# Designing a nanobody against an antibiotic biosynthesis monooxygenase

The target is an antibiotic biosynthesis monooxygenase from Gammaproteobacteria: MIYVTAELQIKPEVDLIQAKQQIQTFCSDMESEVGCVQATATYDVEDERRVILWERYQDQAAIEAHFAMPHTQAFIALGLTELVKATNSRF

The starting nanobody, numbered sequentially rather than by an antibody scheme: EVQLVESGGGLVQAGESLRLSCAASGSSISDLNAGWYRQPPGKQREGVAAILVSGVEVYAESVKGRFAISKANAKNTVYLQMNSLRPEDTAVYYCKVWDPTTEYWGQGTQVTVSS

Predicted structure:
Amino acid sequence: MIYVTAELQIKPEVDLIQAKQQIQTFCSDMESEVGCVQATATYDVEDERRVILWERYQDQAAIEAHFAMPHTQAFIALGLTELVKATNSRF
Amino acid sequence: EVQLVESGGGLVQAGESLRLSCAASGSSISDLNAGWYRQPPGKQREGVAAILVSGVEVYAESVKGRFAISKANAKNTVYLQMNSLRPEDTAVYYCKVWDPTTEYWGQGTQVTVSS
Repeated sequence: MIYVTAELQIKPEVDLIQAKQQIQTFCSDMESEVGCVQATATYDVEDERRVILWERYQDQAAIEAHFAMPHTQAFIALGLTELVKATNSRF
Repeated sequence: EVQLVESGGGLVQAGESLRLSCAASGSSISDLNAGWYRQPPGKQREGVAAILVSGVEVYAESVKGRFAISKANAKNTVYLQMNSLRPEDTAVYYCKVWDPTTEYWGQGTQVTVSS
């Protein structure tokens, strides 16, 4: 099991309600992937434009599959967020 | 344009095996990723197995060691070998093929595993 936290920043020009909807749809699509066990979006209590995605993948192959998905590439192409930091960890 | 037709579903007893086939037409699937998904009764669709163009295979934890995905490019067909079937494997099984911009789905085939 590989745990991932991905910290995203919703861009200031992007509508916050639209961004949250797209992020929620993306998380739902991620959980439909083979080998993605969890994809949960949480928002910083002091700045809702700062997002933490809590992700769990069965293994590295599942992470490779995640980036091969059209929904992943479509979300990136929307350009709603910038990646601040991603951390992969395991026990 | 790719059309996908699943076959091989049916009613089986727990512990038995089935092999699902997904015949593709219209275009070759050699350069596409392929996978199987399932929708259990009253639940959302979930991923079962995938095989990437690179040859990397991914399996849901619940099916590892029991199911095997393969892609026979010469036959333009994707397979799912399902061994040691359990009642919780009961679902409609869907084939999908995709690249980074496009995906195609089959119509689904019912698998029912009785105890």

Every structure and outcome here is a computer prediction of binding, not a measurement.

## Step 1: A50I and P100Y

Swapping A50I in CDR2 and P100Y in CDR3 gives a better predicted binder. P100 only grazed the target, whereas Y100 lays its large ring against target A68 and Q73. I50, though bulkier than alanine, trades packing on target V34 for glancing contact.

Elsewhere, binder L52 reaches target A68 and binder Y59 gains a backbone hydrogen bond with target Q58. Binder Y37 leaves target V34, and binder K64 loses its salt bridge to target D59. Tyrosine looks the likelier contributor, but neither swap is tested alone. Both carry forward into the parent, the best design so far, on which each step builds.

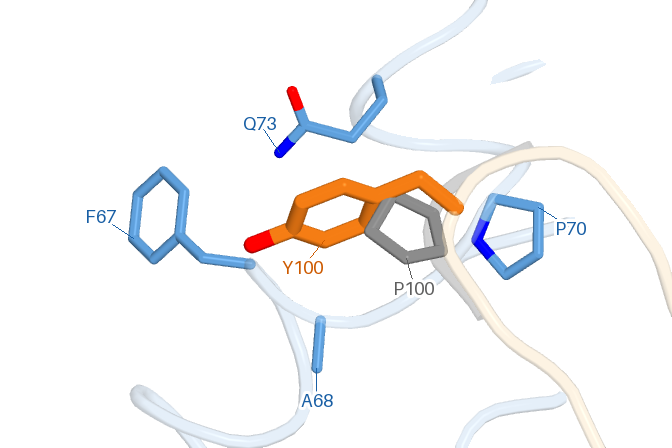
P100Y beside target F67, A68, P70 and Q73, with the old side chain gray, the new one orange and target residues blue. Each close-up shows one of several predicted models, with close polar atoms joined by dashes; only those that persist from model to model count as bonds in the text.

## Step 2: V58A and Y100N

Together, V58A in CDR2 and Y100N are predicted to weaken binding sharply. The model cannot place this variant with confidence. In the parent, binder V58 covers target V34, A61 and A62, while Y100 covers A68 and Q73. Both replacements offer less nonpolar surface, and either could be responsible. The parent stays.

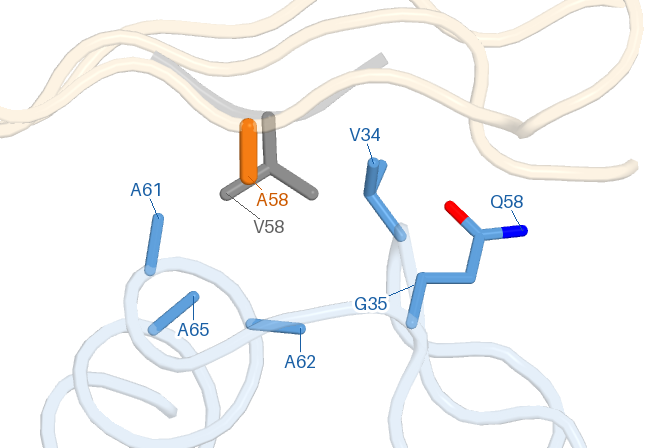
V58A with target V34, G35, Q58, A61, A62 and A65.

## Step 3: I50D

I50D alone is predicted to strengthen binding. Where isoleucine brushed target V34, A65 and M69, aspartate packs against V34. Binder Y37 returns to V34 too, binder E61 gains a backbone hydrogen bond with target Q58, and binder E103 meets target P70, although L52 lets go of target A68.

A charge is a surprising fit among these nonpolar neighbors, and no salt bridge explains it. Perhaps the change lets the surrounding residues seat better. D50 joins the parent.

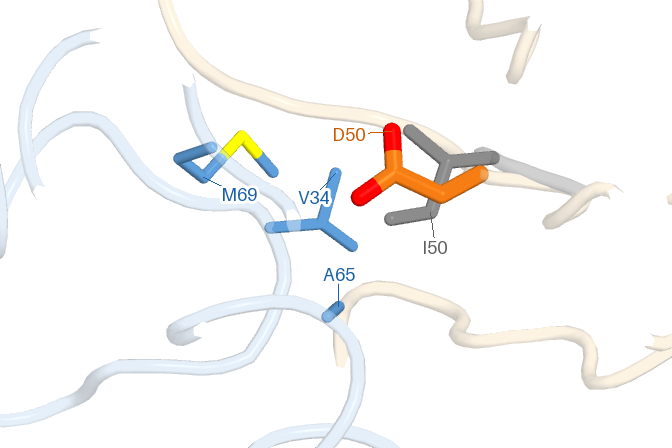
I50D with target V34, A65 and M69.

## Step 4: V56T and Y59H

The CDR2 swaps V56T and Y59H yield a better predicted binder. Threonine is shaped much like valine, so it keeps the packing on target A61 and E64, while its hydroxyl adds a hydrogen bond to E64. Binder H59 retains the backbone hydrogen bond with target Q58, and binder E61 now packs there as well. The added hydrogen bond is a plausible source of the gain, though the swaps arrive together. Both are kept.

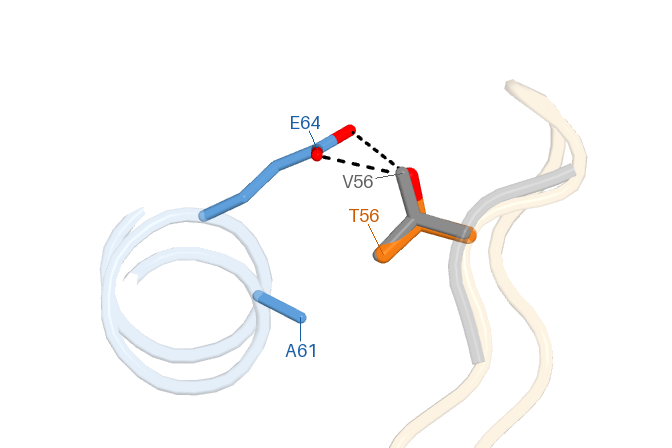
V56T with target A61 and E64.

## Step 5: D50A and Y100K

With D50A and Y100K, the nanobody is a far poorer predicted binder. A50 still rests on target V34, but K100 holds only target Q73 and gives up A68. A flexible, charged lysine may cover that surface less well than a ring, although losing aspartate could matter too. Neither swap is kept.

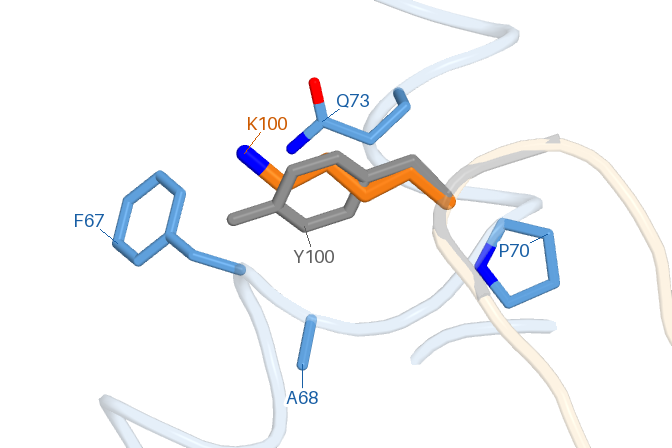
Y100K with target F67, A68, P70 and Q73.

## Step 6: Y100F

Y100F leaves predicted binding about the same. Phenylalanine sits against target A68 and Q73 just as tyrosine did, which suggests that the hydroxyl adds little and the nonpolar ring does the work. The parent keeps Y100.

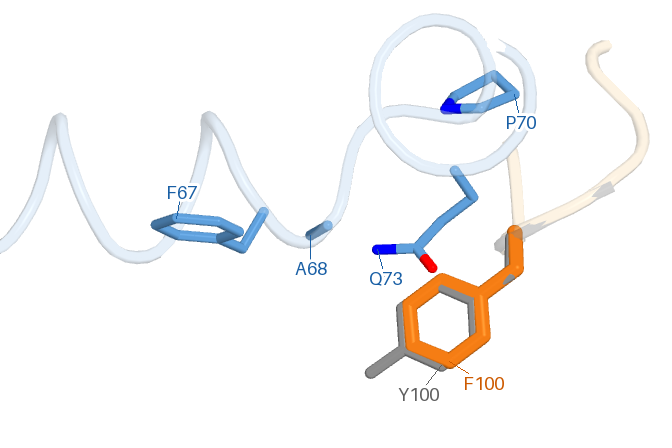
Y100F with target F67, A68, P70 and Q73.

## Step 7: L52H

L52H, in CDR2, is predicted to weaken binding greatly. Leucine lay against target E64 and A65, but histidine reaches only A65. The loss spreads along the loop: binder S54 and T56 both lose their hydrogen bonds to E64, and T56 stops packing on it. Leucine's nonpolar, branched shape may position these neighbors in a way that a flat, polar ring cannot. L52 stays.

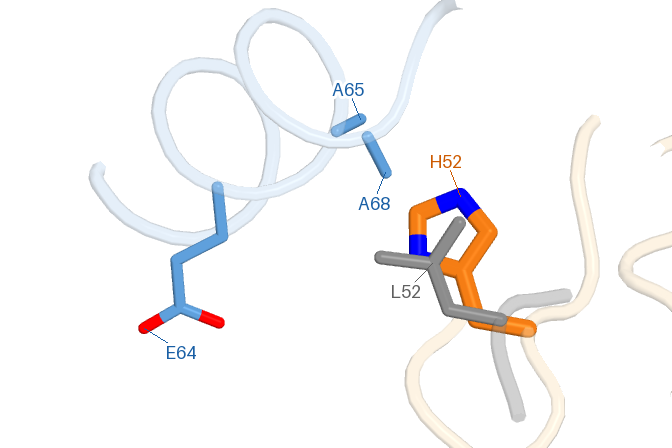
L52H with target E64, A65 and A68.

## Step 8: S54H and W98V

Combining S54H in CDR2 with W98V in CDR3 makes a much poorer predicted binder, for which no reliable pose emerges. In the parent, S54 hydrogen-bonds to target E64, while W98 packs against target M69 and P70 and hydrogen-bonds to the backbone of A68. Valine has neither tryptophan's broad face nor its ring NH, and histidine may be too large for serine's place. The blame cannot be divided, and both swaps are dropped.

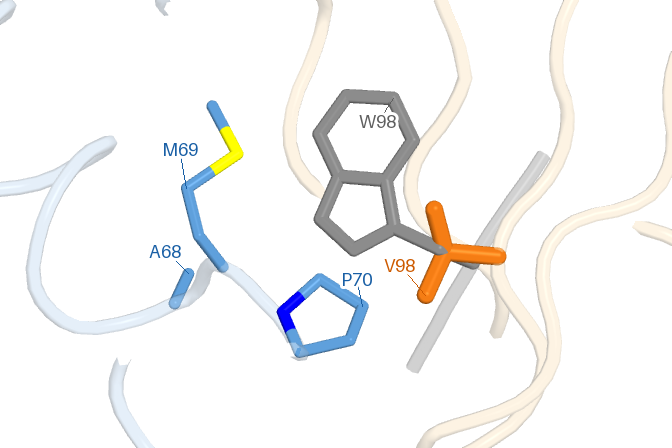
W98V with target A68, M69 and P70.

## Step 9: H59Y and Y100L

Predicted binding holds roughly steady with H59Y and Y100L. Leucine still covers target A68 and Q73, so position 100 apparently need not be aromatic. Binder Y59 keeps the hydrogen bond with target Q58, as suits a backbone interaction, though binder E61 no longer packs there. Unless the swaps offset each other, both positions have some latitude. The parent is unchanged.

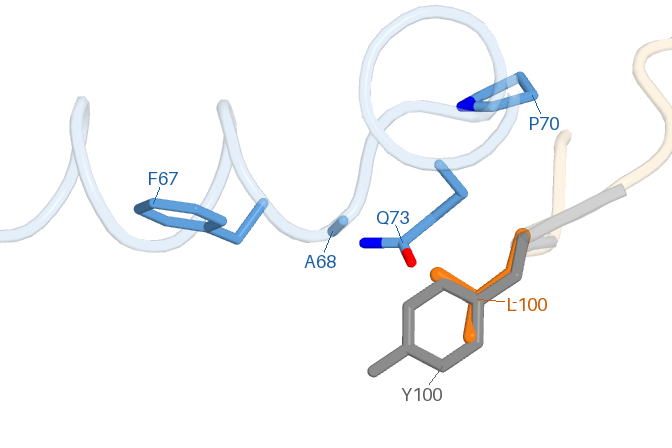
Y100L with target F67, A68, P70 and Q73.

## Step 10: V58Y and D99L

V58Y, paired with D99L in CDR3, is predicted to weaken binding substantially. Binder Y58 keeps valine's contacts, extends to target Q58 and D59, and hydrogen-bonds to D59 and the backbone of A62. Position 99 only skims the target before and after.

The cost appears nearby: binder Y37 loses target V34, and L52 and S54 both lose target E64. The large ring may win its own contacts by displacing its neighbors, though D99L could contribute. The parent stays.

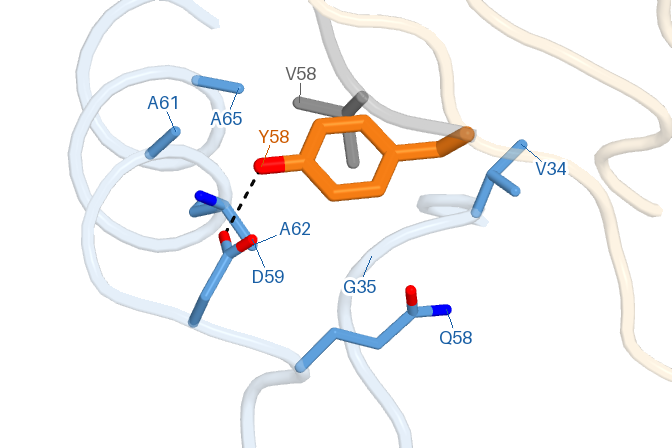
V58Y with target V34, G35, Q58, D59, A61, A62 and A65.

## Step 11: N33T and S54R

N33T in CDR1 and S54R produce a far poorer predicted binder. Binder position 33 grazes target A68 either way. Arginine might seem a natural partner for target E64, yet R54 finds no lasting contact and serine's hydrogen bond is gone. T56 also loses E64, and binder E61 stops packing on target Q58. The site probably suits a short hydrogen-bond donor, though N33T's share is unknown. Neither swap carries forward.

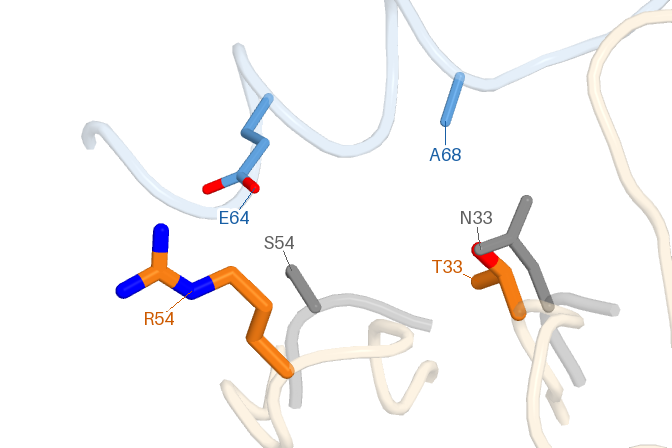
S54R and N33T with target E64 and A68.

## Step 12: D50N

On its own, D50N is predicted to weaken binding. Asparagine packs on target V34 as aspartate did, and binder L52 even regains target A68, so the contacts do not explain the drop. Since the two side chains are nearly the same size, the carboxylate itself seems to matter. D50 stays.

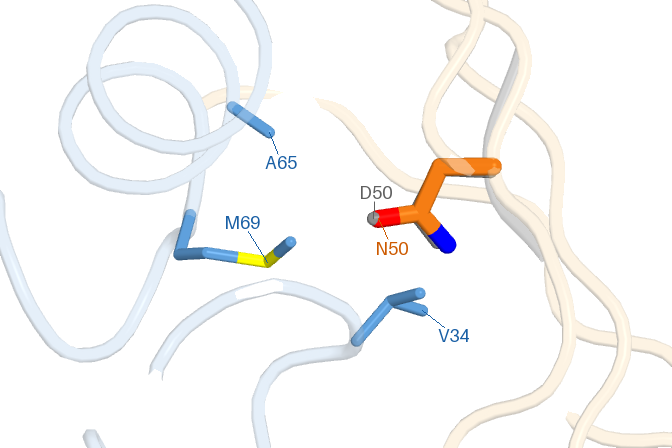
D50N with target V34, A65 and M69.

## Step 13: D50R and E57L

The CDR2 pair D50R and E57L gives a much poorer predicted binder. Its position on the target is too uncertain to read contacts from. Arginine reverses the charge and adds bulk beside target V34, while binder E57 had only brushed target A61. That makes D50R the stronger suspect, without clearing E57L. Both are discarded.

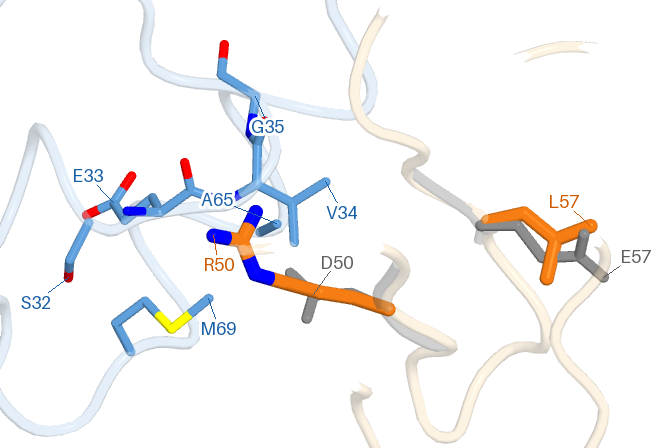
D50R and E57L, laid onto the parent's pose, with target S32, E33, V34, G35, A65 and M69.

## Step 14: N33G and D50I

Making N33G and D50I is predicted to weaken binding considerably. G33 loses asparagine's faint touch on target A68. I50 packs against target V34, but binder Y37 comes off that residue and binder E61 loses its backbone hydrogen bond with target Q58. Both contacts appeared with I50D in step 3, so their loss plausibly traces to position 50. Glycine may also loosen CDR1. The parent stands.

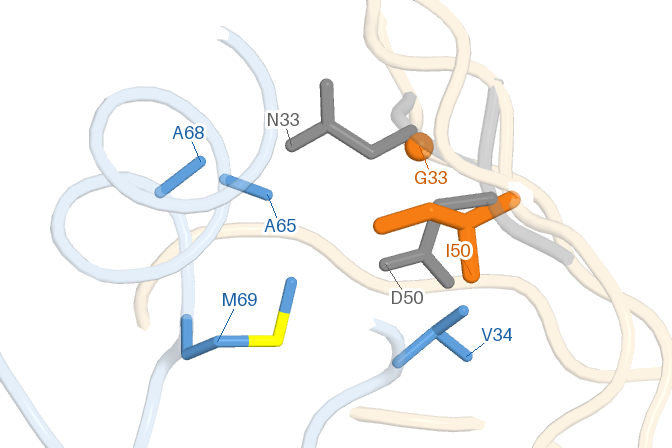
D50I and N33G with target V34, A65, A68 and M69.

## Step 15: D99F

D99F makes little difference to predicted binding. Aspartate was only just in reach of target A68 and P70, and phenylalanine makes no sustained contact. Binder T101 picks up target Q73 and A74 while Y100 gives up A68, changes that may cancel out. The parent keeps D99.

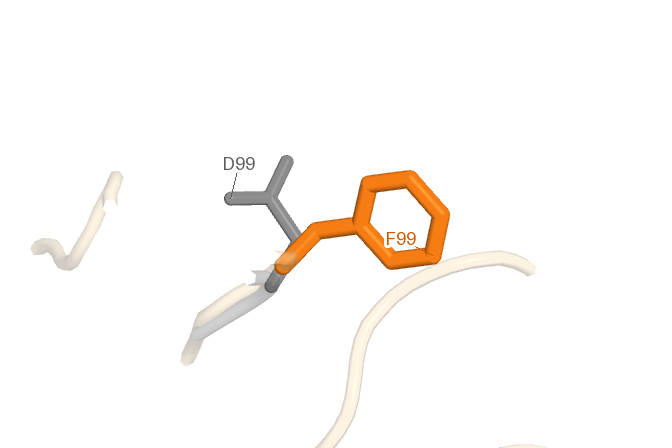
D99F, with no target residue close enough to be drawn.

## Step 16: L52N

L52N leaves the nanobody a far poorer predicted binder. Asparagine keeps no stable contact where leucine covered target E64 and A65. Binder S54 and T56 lose their hydrogen bonds to E64, and T56 slips off target A61. As with histidine, a polar replacement seems unable to support this stretch of CDR2. The swap is dropped.

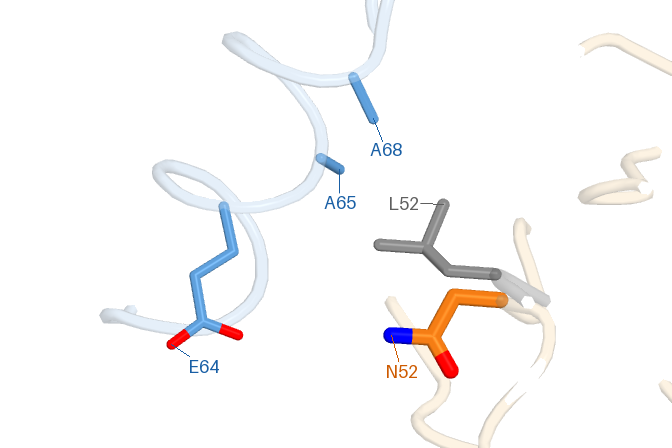
L52N with target E64, A65 and A68.

## The final design

The best design comes from step 4 and differs from the start by A50D, V56T, Y59H and P100Y. It is a far better predicted binder than the starting nanobody, with a confidently modelled interface.

Its sequence is: EVQLVESGGGLVQAGESLRLSCAASGSSISDLNAGWYRQPPGKQREGVADILVSGTEVHAESVKGRFAISKANAKNTVYLQMNSLRPEDTAVYYCKVWDYTTEYWGQGTQVTVSS

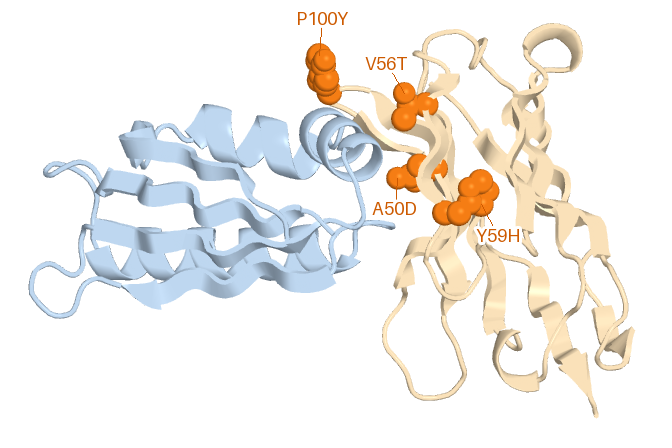
The final complex, with the target pale blue, the binder pale orange and side chains that differ from the start as orange spheres.

## What this target wants

The predictions favor a close CDR2 fit around target A61, E64 and A65. That means leucine at binder position 52, where both polar replacements fare badly, and small hydroxyl side chains, S54 and T56, to hydrogen-bond with E64.

At target V34, they favor aspartate at binder position 50 over asparagine or isoleucine, flanked by Y37 and a compact, nonpolar V58. Binder positions 59 and 61 hold target Q58 through backbone hydrogen bonds, and 59 appears to accept histidine or tyrosine.

In CDR3, the favored design keeps W98 against target A68, M69 and P70, with E103 also on P70. Position 100 appears to need a sizable hydrophobic side chain over target A68 and Q73, whether tyrosine, phenylalanine or leucine. Phenylalanine at 99 brings no predicted gain.

Beyond polar residues at 52, the predictions argue against bulk at 54, resizing 58, shrinking 98, and arginine at 50 or lysine and asparagine at 100, though these warnings all come from paired swaps. Above all, they disfavor changes that loosen the hold on target E64, even when new contacts form elsewhere.